# Design review: a nanobody against an ASCH domain

The nanobody covers a surface of strands, loops and helices on an ASCH domain-containing protein from the Terrabacteria group. Exposed aromatic side chains lie there among many acidic ones. All structures and binding outcomes here come from computation, and none from experiment.

Target: MIISERTAQFGWEDDDGRGMRIIRMIMDGSKTATCSPMFSYTEDELAEIYANKDQIVTVIDKDERPWCNIRMLDVFETPFGDPDPRLVSGEGAGEDAEKFRQDHRLEWKDWFEEQGYALTEQMMLVAEVFELVEVAE

Starting binder: QVQLQESGGGLVEAGGSLRLSCLGSGLISGLYRMGWFRQAPGKEREFVASITWSGGSTNYADSVKGRFTISRDNAKNTVYLQMSSLKPEDTAVYYCAGQRPIYQNVWGQGTQVTVSS

Folding the sequences together gives this model.
């Protein structure tokens, strides 16, 4: 597999294996989109994310080991309260936007409480939709 | 542009103490956890300690429990690693890191800690 200079990293040392579970979902095709609150990016970082559109990105783990390549198909903004269907489906919620929202309320609960932010329906997300290209051997 | 800068490394005798500092700049509110990692020559980088933004949750590697303490001062955007009862096997480059939920983790440049017997 050719390693791209463009990377997407998942995982942290004490994440109870969450990062690797996400990577495995990408590799088995059950995860085809991802998102983050827009406020969590600097302007420069947001520009880099948009520059990944139509590019090959290498998925890496917490130790920077490469696992697969994806092609970034689209990068866009969508409100948390009315999320784009490609994001809802790509995150494994099918057509169920409320399941998508509840999953992310749980996933981000501690982070938002630590930062003092409210997770509102008007909060903007940056969404990335992608397809698997190649798995590392 | 989030940036992390370590300081406070150096040479210390076994049984001694040292305090590392990690100064953060930029949009650090995008980081979920801050932590310390270390890499000894010829070894893989290993986890040392982590702390949440509020300081309410900490975690330590078994090899440093009871000897190392992570803390933070949010007014100074600084995370500390207080190391005591240092051993030669603690010799490593120590890296400060910030975790994001989904994007790249942020890493500092590293600071050398050398523990002599």
């Amino acid at each position: 597999m050719i390693i791209s200079e463009r990377t997407a990293q998942f995982g942290w040392e004490d994440d109870d294996g969450r990062g690797m579970r996400i990577i495995r979902m990408i590799m088995d095709g059950s995860k085809t989109a991802t998102c983050s609150p827009m406020f969590s990016y600097t302007e420069d970082e947001l520009a880099e994310i948009y520059a990944n559109k139509d590019q090959i990105v290498t998925v890496i783990d917490k130790d920077e080991r490469p696992w697969c390549n994806i092609r970034m198909l689209d990068v866009f903004e969508t409100p948390f309260g009315d999320p784009d269907p490609r994001l809802v489906s790509g995150e494994g919620a099918g057509e169920d936007a409320e399941k998508f929202r509840q999953d992310h309320r749980l996933e981000w609960k501690d982070w938002f409480e630590e930062q003092g932010y409210a997770l509102t329906e008007q909060m903007m997300l940056v969404a990335e939709v992608f397809e698997l290209v190649e798995v590392a051997e | 542009q989030v940036q992390l800068q370590e300081s406070g490394g150096g040479l210390v005798e076994a049984g001694g103490s040292l305090r590392l500092s990690c100064l953060g700049s930029g949009l650090i509110s995008g980081l979920y956890r801050m932590g310390w990692f270390r890499q000894a020559p010829g070894k893989e980088r290993e986890f040392v300690a982590s702390i949440t933004w509020s300081g309410g949750s900490t975690n330590y590697a078994d090899s440093v429990k009871g000897r190392f303490t992570i803390s933070r001062d949010n007014a100074k955007n600084t995370v500390y690693l207080q190391m005591s009862s240092l051993k030669p096997e603690d010799t490593a480059v120590y890296y400060c890191a910030g975790q994001r939920p989904i994007y790249q983790n942020v890493w500092g440049q590293g600071t050398q800690v050398t523990v002599s017997s």

Numbering is sequential along each chain and follows no antibody scheme. Mutations always belong to the binder, and the starting binder is the first running best.

## 1. R100W and I102R

If the binder takes on R100W and I102R, its engagement will likely be impaired. In CDR3, R100 forms a salt bridge with target E45, and I102 rests against target T34, C35 and S36. The variant has no reliable pose, so neither substitution can be judged alone.

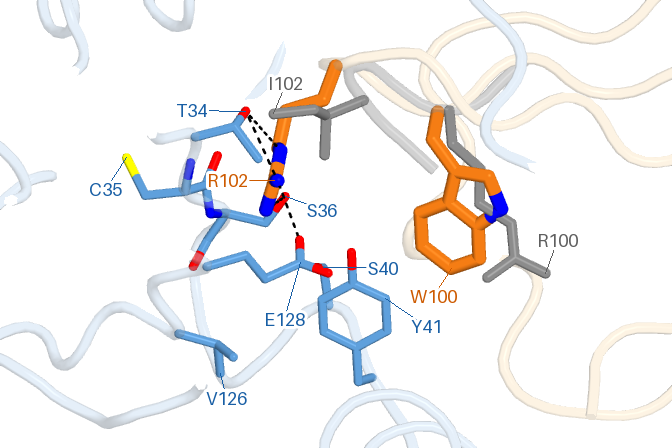
R100W and I102R near target T34, C35, S36 and Y41, with old side chains gray, new ones orange and target residues blue. These views use one predicted model apiece and draw its polar contacts as dashes; the text counts only contacts that most of the models share.

## 2. G55P and Y103R

Once G55P and Y103R are made, the predicted interaction is greatly strengthened, and both carry forward. The pose shifts. In CDR3, Y103 lies against target Y41 and I49 and hydrogen-bonds to E48. R103 instead bonds to target Q9, T34 and C35 and forms a salt bridge with E128. CDR2 position 55 only grazes target E114 either way. Charge pairing is a plausible cause, though proline may contribute by stiffening its loop.

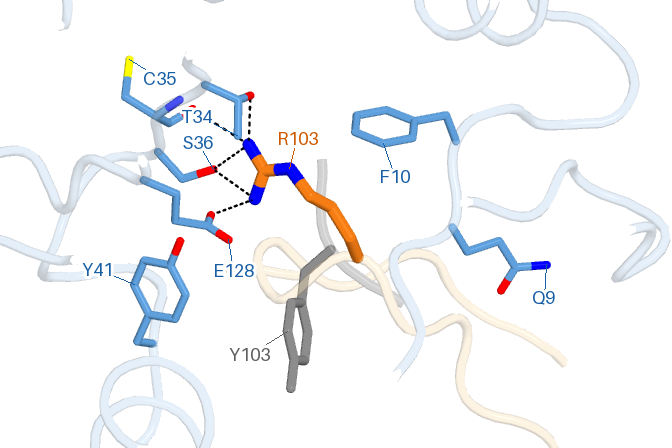
Y103R with target Q9, T34, C35 and E128.

## 3. I102V

For the I102V variant, binding probably deteriorates sharply. In the shifted pose, I102 touches target Y41, E45 and E48, while valine keeps only Y41. Binder Q104 also loses its hydrogen bond to target E48. In this placement, the shorter side chain appears to lack reach.

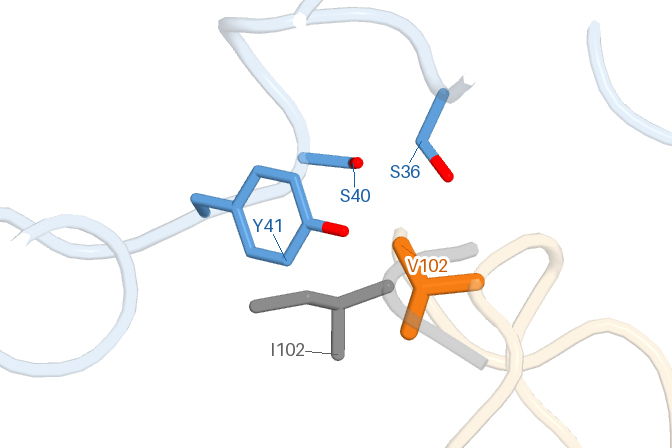
I102V near target S36, S40 and Y41, with the old binder laid onto the new pose.

## 4. S54T, P55H and R103H

Under S54T, P55H and R103H, predicted binding is far worse, and no dependable pose emerges. The original CDR2 residues make little contact, so suspicion falls on position 103. Histidine is shorter than arginine and mostly neutral, a poor substitute opposite target E128. The mutations are not separated, however.

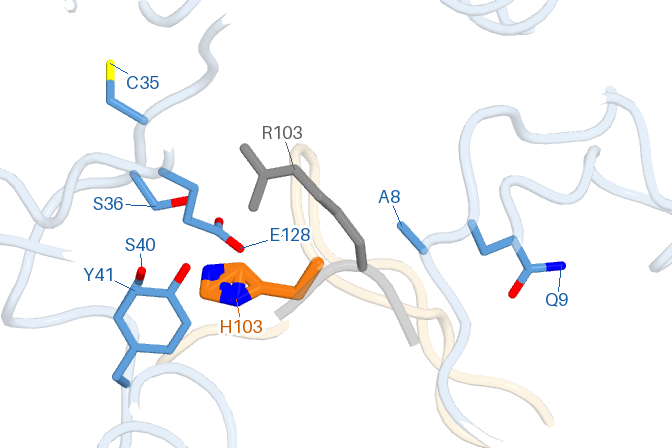
R103H with target Q9, C35 and E128.

## 5. Q104R

Q104R yields a binder expected to grip more firmly, and it carries forward. This CDR3 residue trades a hydrogen bond to target E48 for one to T7 and a salt bridge with E64. A long cation seems well suited to that acid. The loop also rearranges, with binder I102 taking over from R103 the backbone pairing with target Q9.

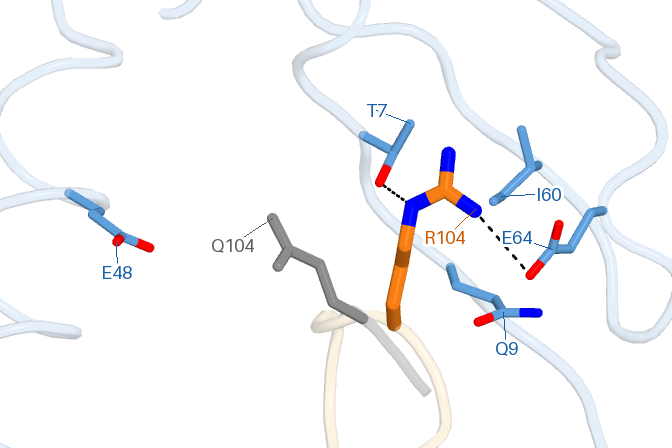
Q104R with target T7, E48 and E64.

## 6. L27R and R104N

With L27R and R104N introduced, predicted affinity falls steeply. In CDR1, L27 covers target S40, Y41 and T42, whereas arginine only bonds to the F39 backbone. N104 keeps a hydrogen bond to target T7 and adds one to Q9, but loses the E64 salt bridge. Lost packing, lost charge or both could be responsible.

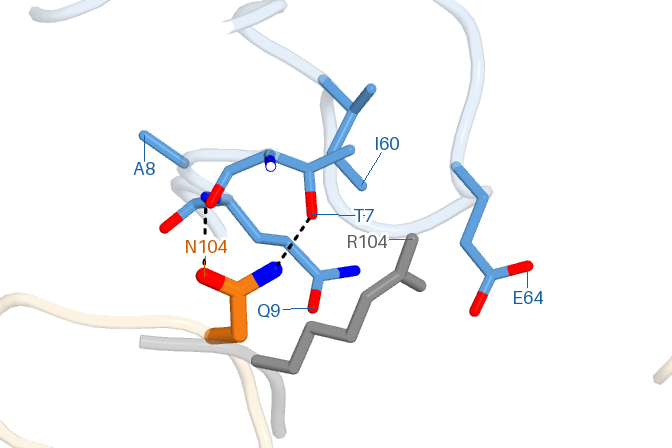
R104N with target T7, Q9 and E64.

## 7. S54F, R100Y and I102M

If the binder takes on S54F, R100Y and I102M, engagement will likely be severely impaired. F54 cannot keep serine's hydrogen bond to target D110, and Y100 hardly meets E45. M102 reaches target F130 but loses the backbone pairing with Q9. Polar contacts disappear at every mutated site, so the blame cannot be assigned.

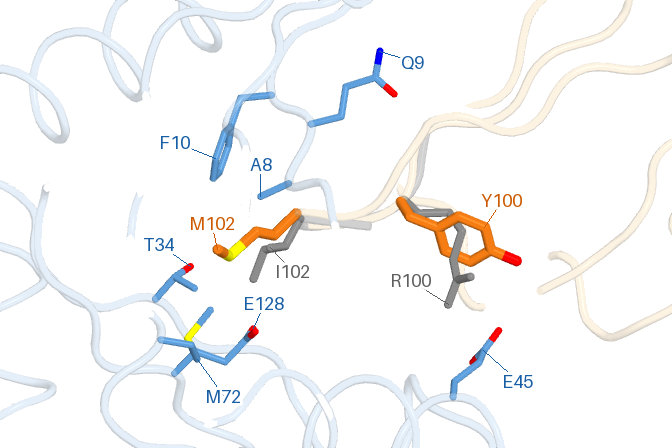
R100Y and I102M with target Q9, F10, T34 and E45.

## 8. M34Q, P101F and I102V

Once M34Q, P101F and I102V are made, the modelled interaction is strengthened, and all three carry forward. In CDR3, P101 touches only target W111. F101 nestles among target S36, P37, S40, W108 and W111, and its backbone bonds to Y41. Filling this partly aromatic patch is the likeliest benefit, though it is not isolated. CDR1 position 34 stays marginal.

Unlike in design 3, V102 faces target A8, F10 and T34 and pairs with the Q9 backbone. This different setting may be why valine is now tolerated.

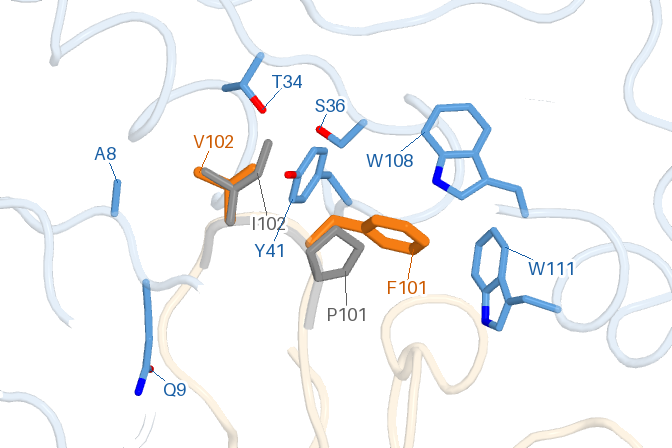
P101F and I102V with target A8, T34, W108 and W111.

## 9. R33G and N105D

For the variant with R33G and N105D, binding probably deteriorates badly, and no pose is trustworthy. R33 in CDR1 and N105 in CDR3 both lean on target W12, and the N105 backbone bonds to target Q9. Glycine removes a supporting side chain, while aspartate brings negative charge to an acidic surface. Either might do the damage.

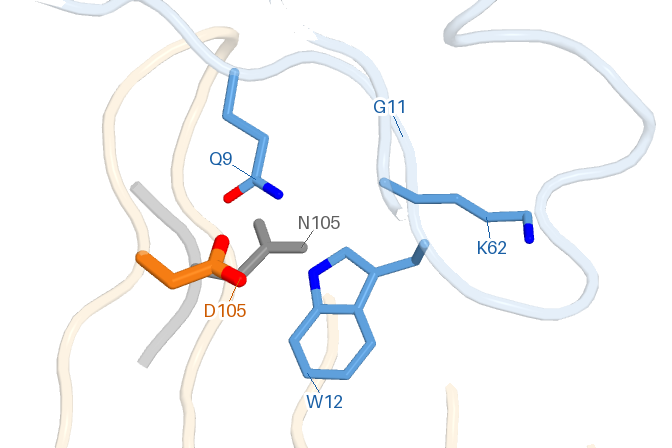
N105D with target Q9, G11 and W12.

## 10. Y32L

Under Y32L, predicted binding is essentially unaffected, and the running best stays. This CDR1 tyrosine bonds to the backbone of target E107 and touches W108 and W111. Leucine keeps only W111. New backbone bonds from binder S29 to target W111 and Q115 may compensate, and the ring appears dispensable.

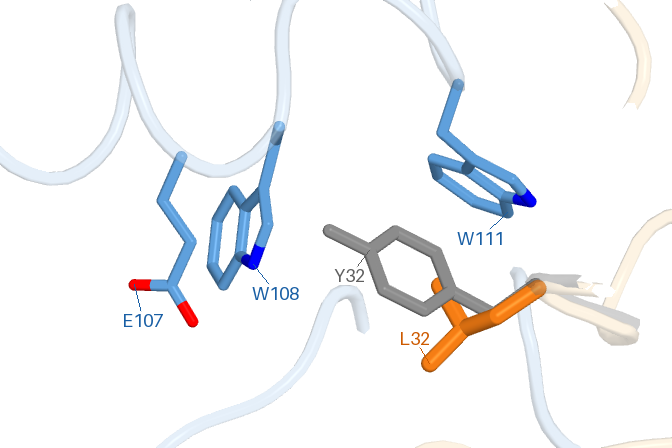
Y32L with target E107, W108 and W111.

## 11. R100L

R100L yields a binder expected to grip less firmly. Arginine bonds to the backbone of target S40 and pairs with E45, and leucine can do neither. This single mutation suggests that the site wants a long, charged hydrogen-bond donor, consistent with the tryptophan and tyrosine variants.

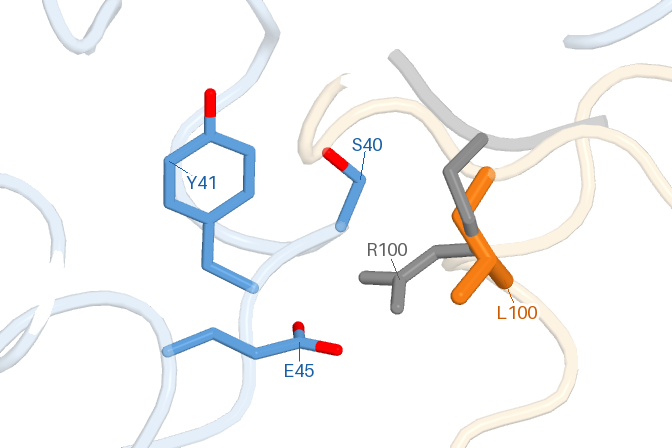
R100L with target S40, Y41 and E45.

## 12. R33Q and S50T

With R33Q and S50T introduced, predicted affinity rises, and both carry forward. Q33 lies against target W12 as arginine does. In CDR2, T50 keeps serine's hydrogen bond to that tryptophan and adds contact with target E13, perhaps through its extra methyl group. The contact changes are small and do not show which mutation matters.

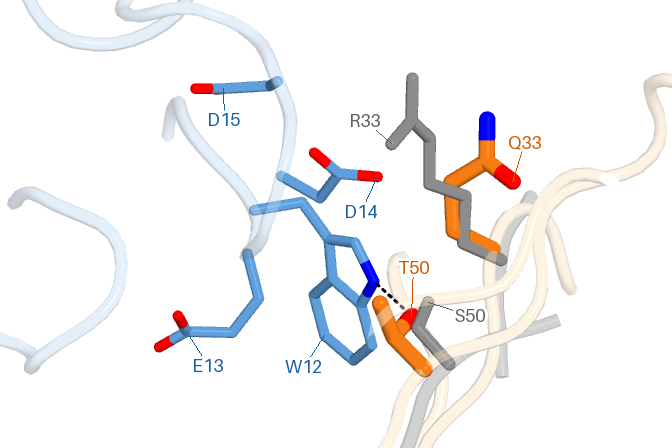
R33Q and S50T with target W12, E13 and D14.

## 13. W53F and R103K

If the binder takes on W53F and R103K, engagement will likely be impaired. In CDR2, the smaller ring keeps target W111, E114 and Q115 but loses D110. R103, by now against target Y41 and I49, still pairs with E128. K103 bonds to target Q9, T34, C35 and S36 without that salt bridge. Positive charge alone may be insufficient, although W53F confounds the comparison.

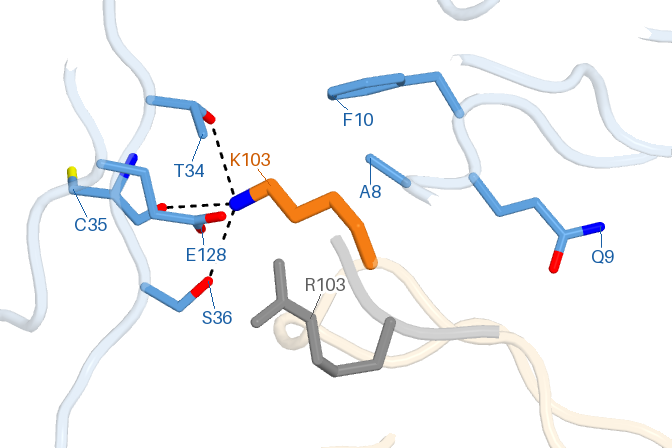
R103K with target Q9, T34, S36 and E128.

## 14. S29P and R103Y

Once S29P and R103Y are made, the predicted interaction is heavily undermined. The pose shifts, and in CDR1, P29 lacks serine's hydrogen bond to the target F39 backbone. Y103 regains its original contacts with target Y41, I49 and E48 but forfeits E128. That salt bridge is again a plausible loss, alongside the disturbed CDR1.

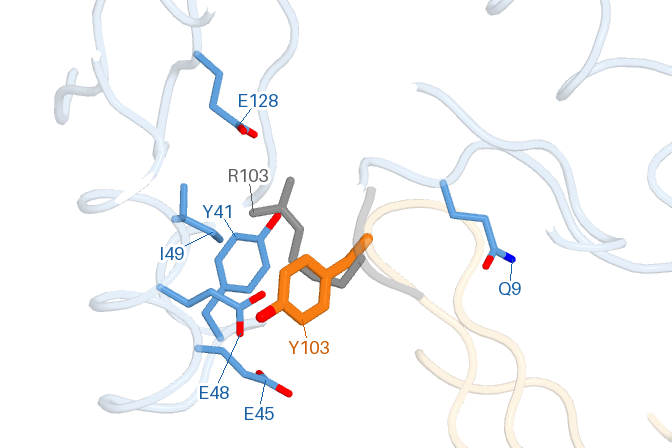
R103Y with target Y41, E48, I49 and E128.

## 15. I28D, S29K and G30D

For the variant with I28D, S29K and G30D, binding probably deteriorates sharply. D28 makes no lasting contact, D30 settles against target S40, and K29 exchanges target F39 and Y117 for a backbone bond to W111. Binder L27 also loses target S40 and Y41. The added charges gain no salt bridge and seem to displace CDR1.

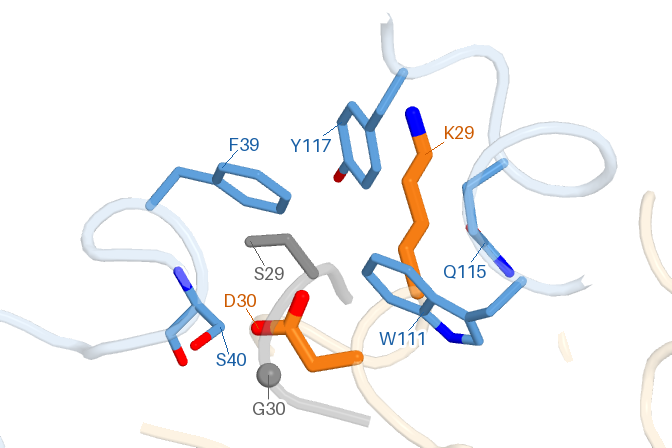
S29K and G30D with target F39, S40, W111 and Y117.

## 16. T50N and N105G

Under T50N and N105G, predicted binding is far worse, with no credible pose. Both original residues contact target W12. Asparagine changes the shape of a small hydrogen-bonding side chain, and glycine removes packing while loosening CDR3. Their separate effects are unknown.

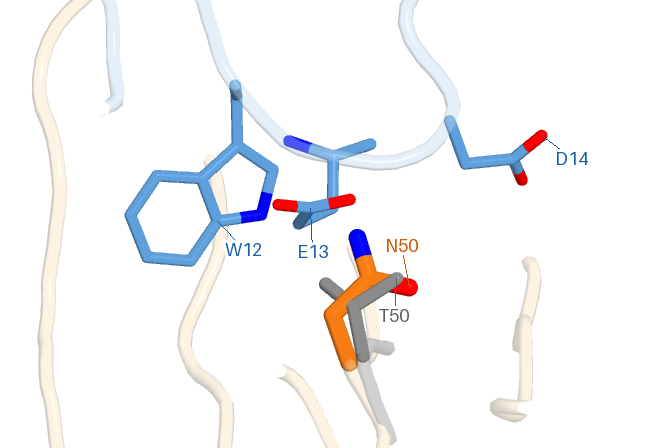
T50N near target W12, E13 and D14, with the variant laid onto the earlier design's pose.

## The final design

Design 12 is the overall best, predicted to bind far better than the start through a confidently modelled interface. It carries R33Q, M34Q, S50T, G55P, P101F, I102V, Y103R and Q104R.

Final binder: QVQLQESGGGLVEAGGSLRLSCLGSGLISGLYQQGWFRQAPGKEREFVATITWSPGSTNYADSVKGRFTISRDNAKNTVYLQMSSLKPEDTAVYYCAGQRFVRRNVWGQGTQVTVSS

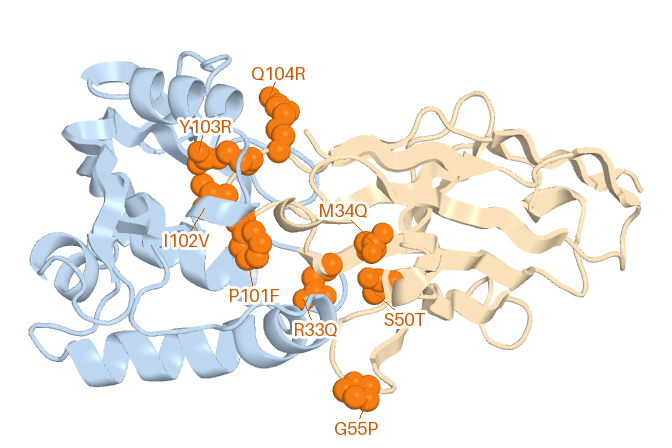
The final complex, with the target pale blue, the binder pale orange and side chains that differ from the start as orange spheres.

## What this target wants

The predictions favor CDR3 arginines at binder positions 100, 103 and 104, facing target E45, E128 and E64. Single mutations support 100 and 104, while the evidence for 103 comes from combinations. They also favor an aromatic ring at 101 beside target W108 and W111, and an aliphatic residue at 102 whose backbone pairs with target Q9.

Around target W12, the best model uses binder Q33, T50 and N105. Binder L27 and S29 hold the stretch from target F39 to T42, and binder W53 covers the helix bearing W111. Position 32 accepts tyrosine or leucine.

The predictions discourage replacing the CDR3 arginines. More tentatively, they discourage glycine beside target W12 and added charges at binder positions 27 to 30. Position 102 needs rechecking whenever the loop moves, since valine appears in both a losing and a winning design.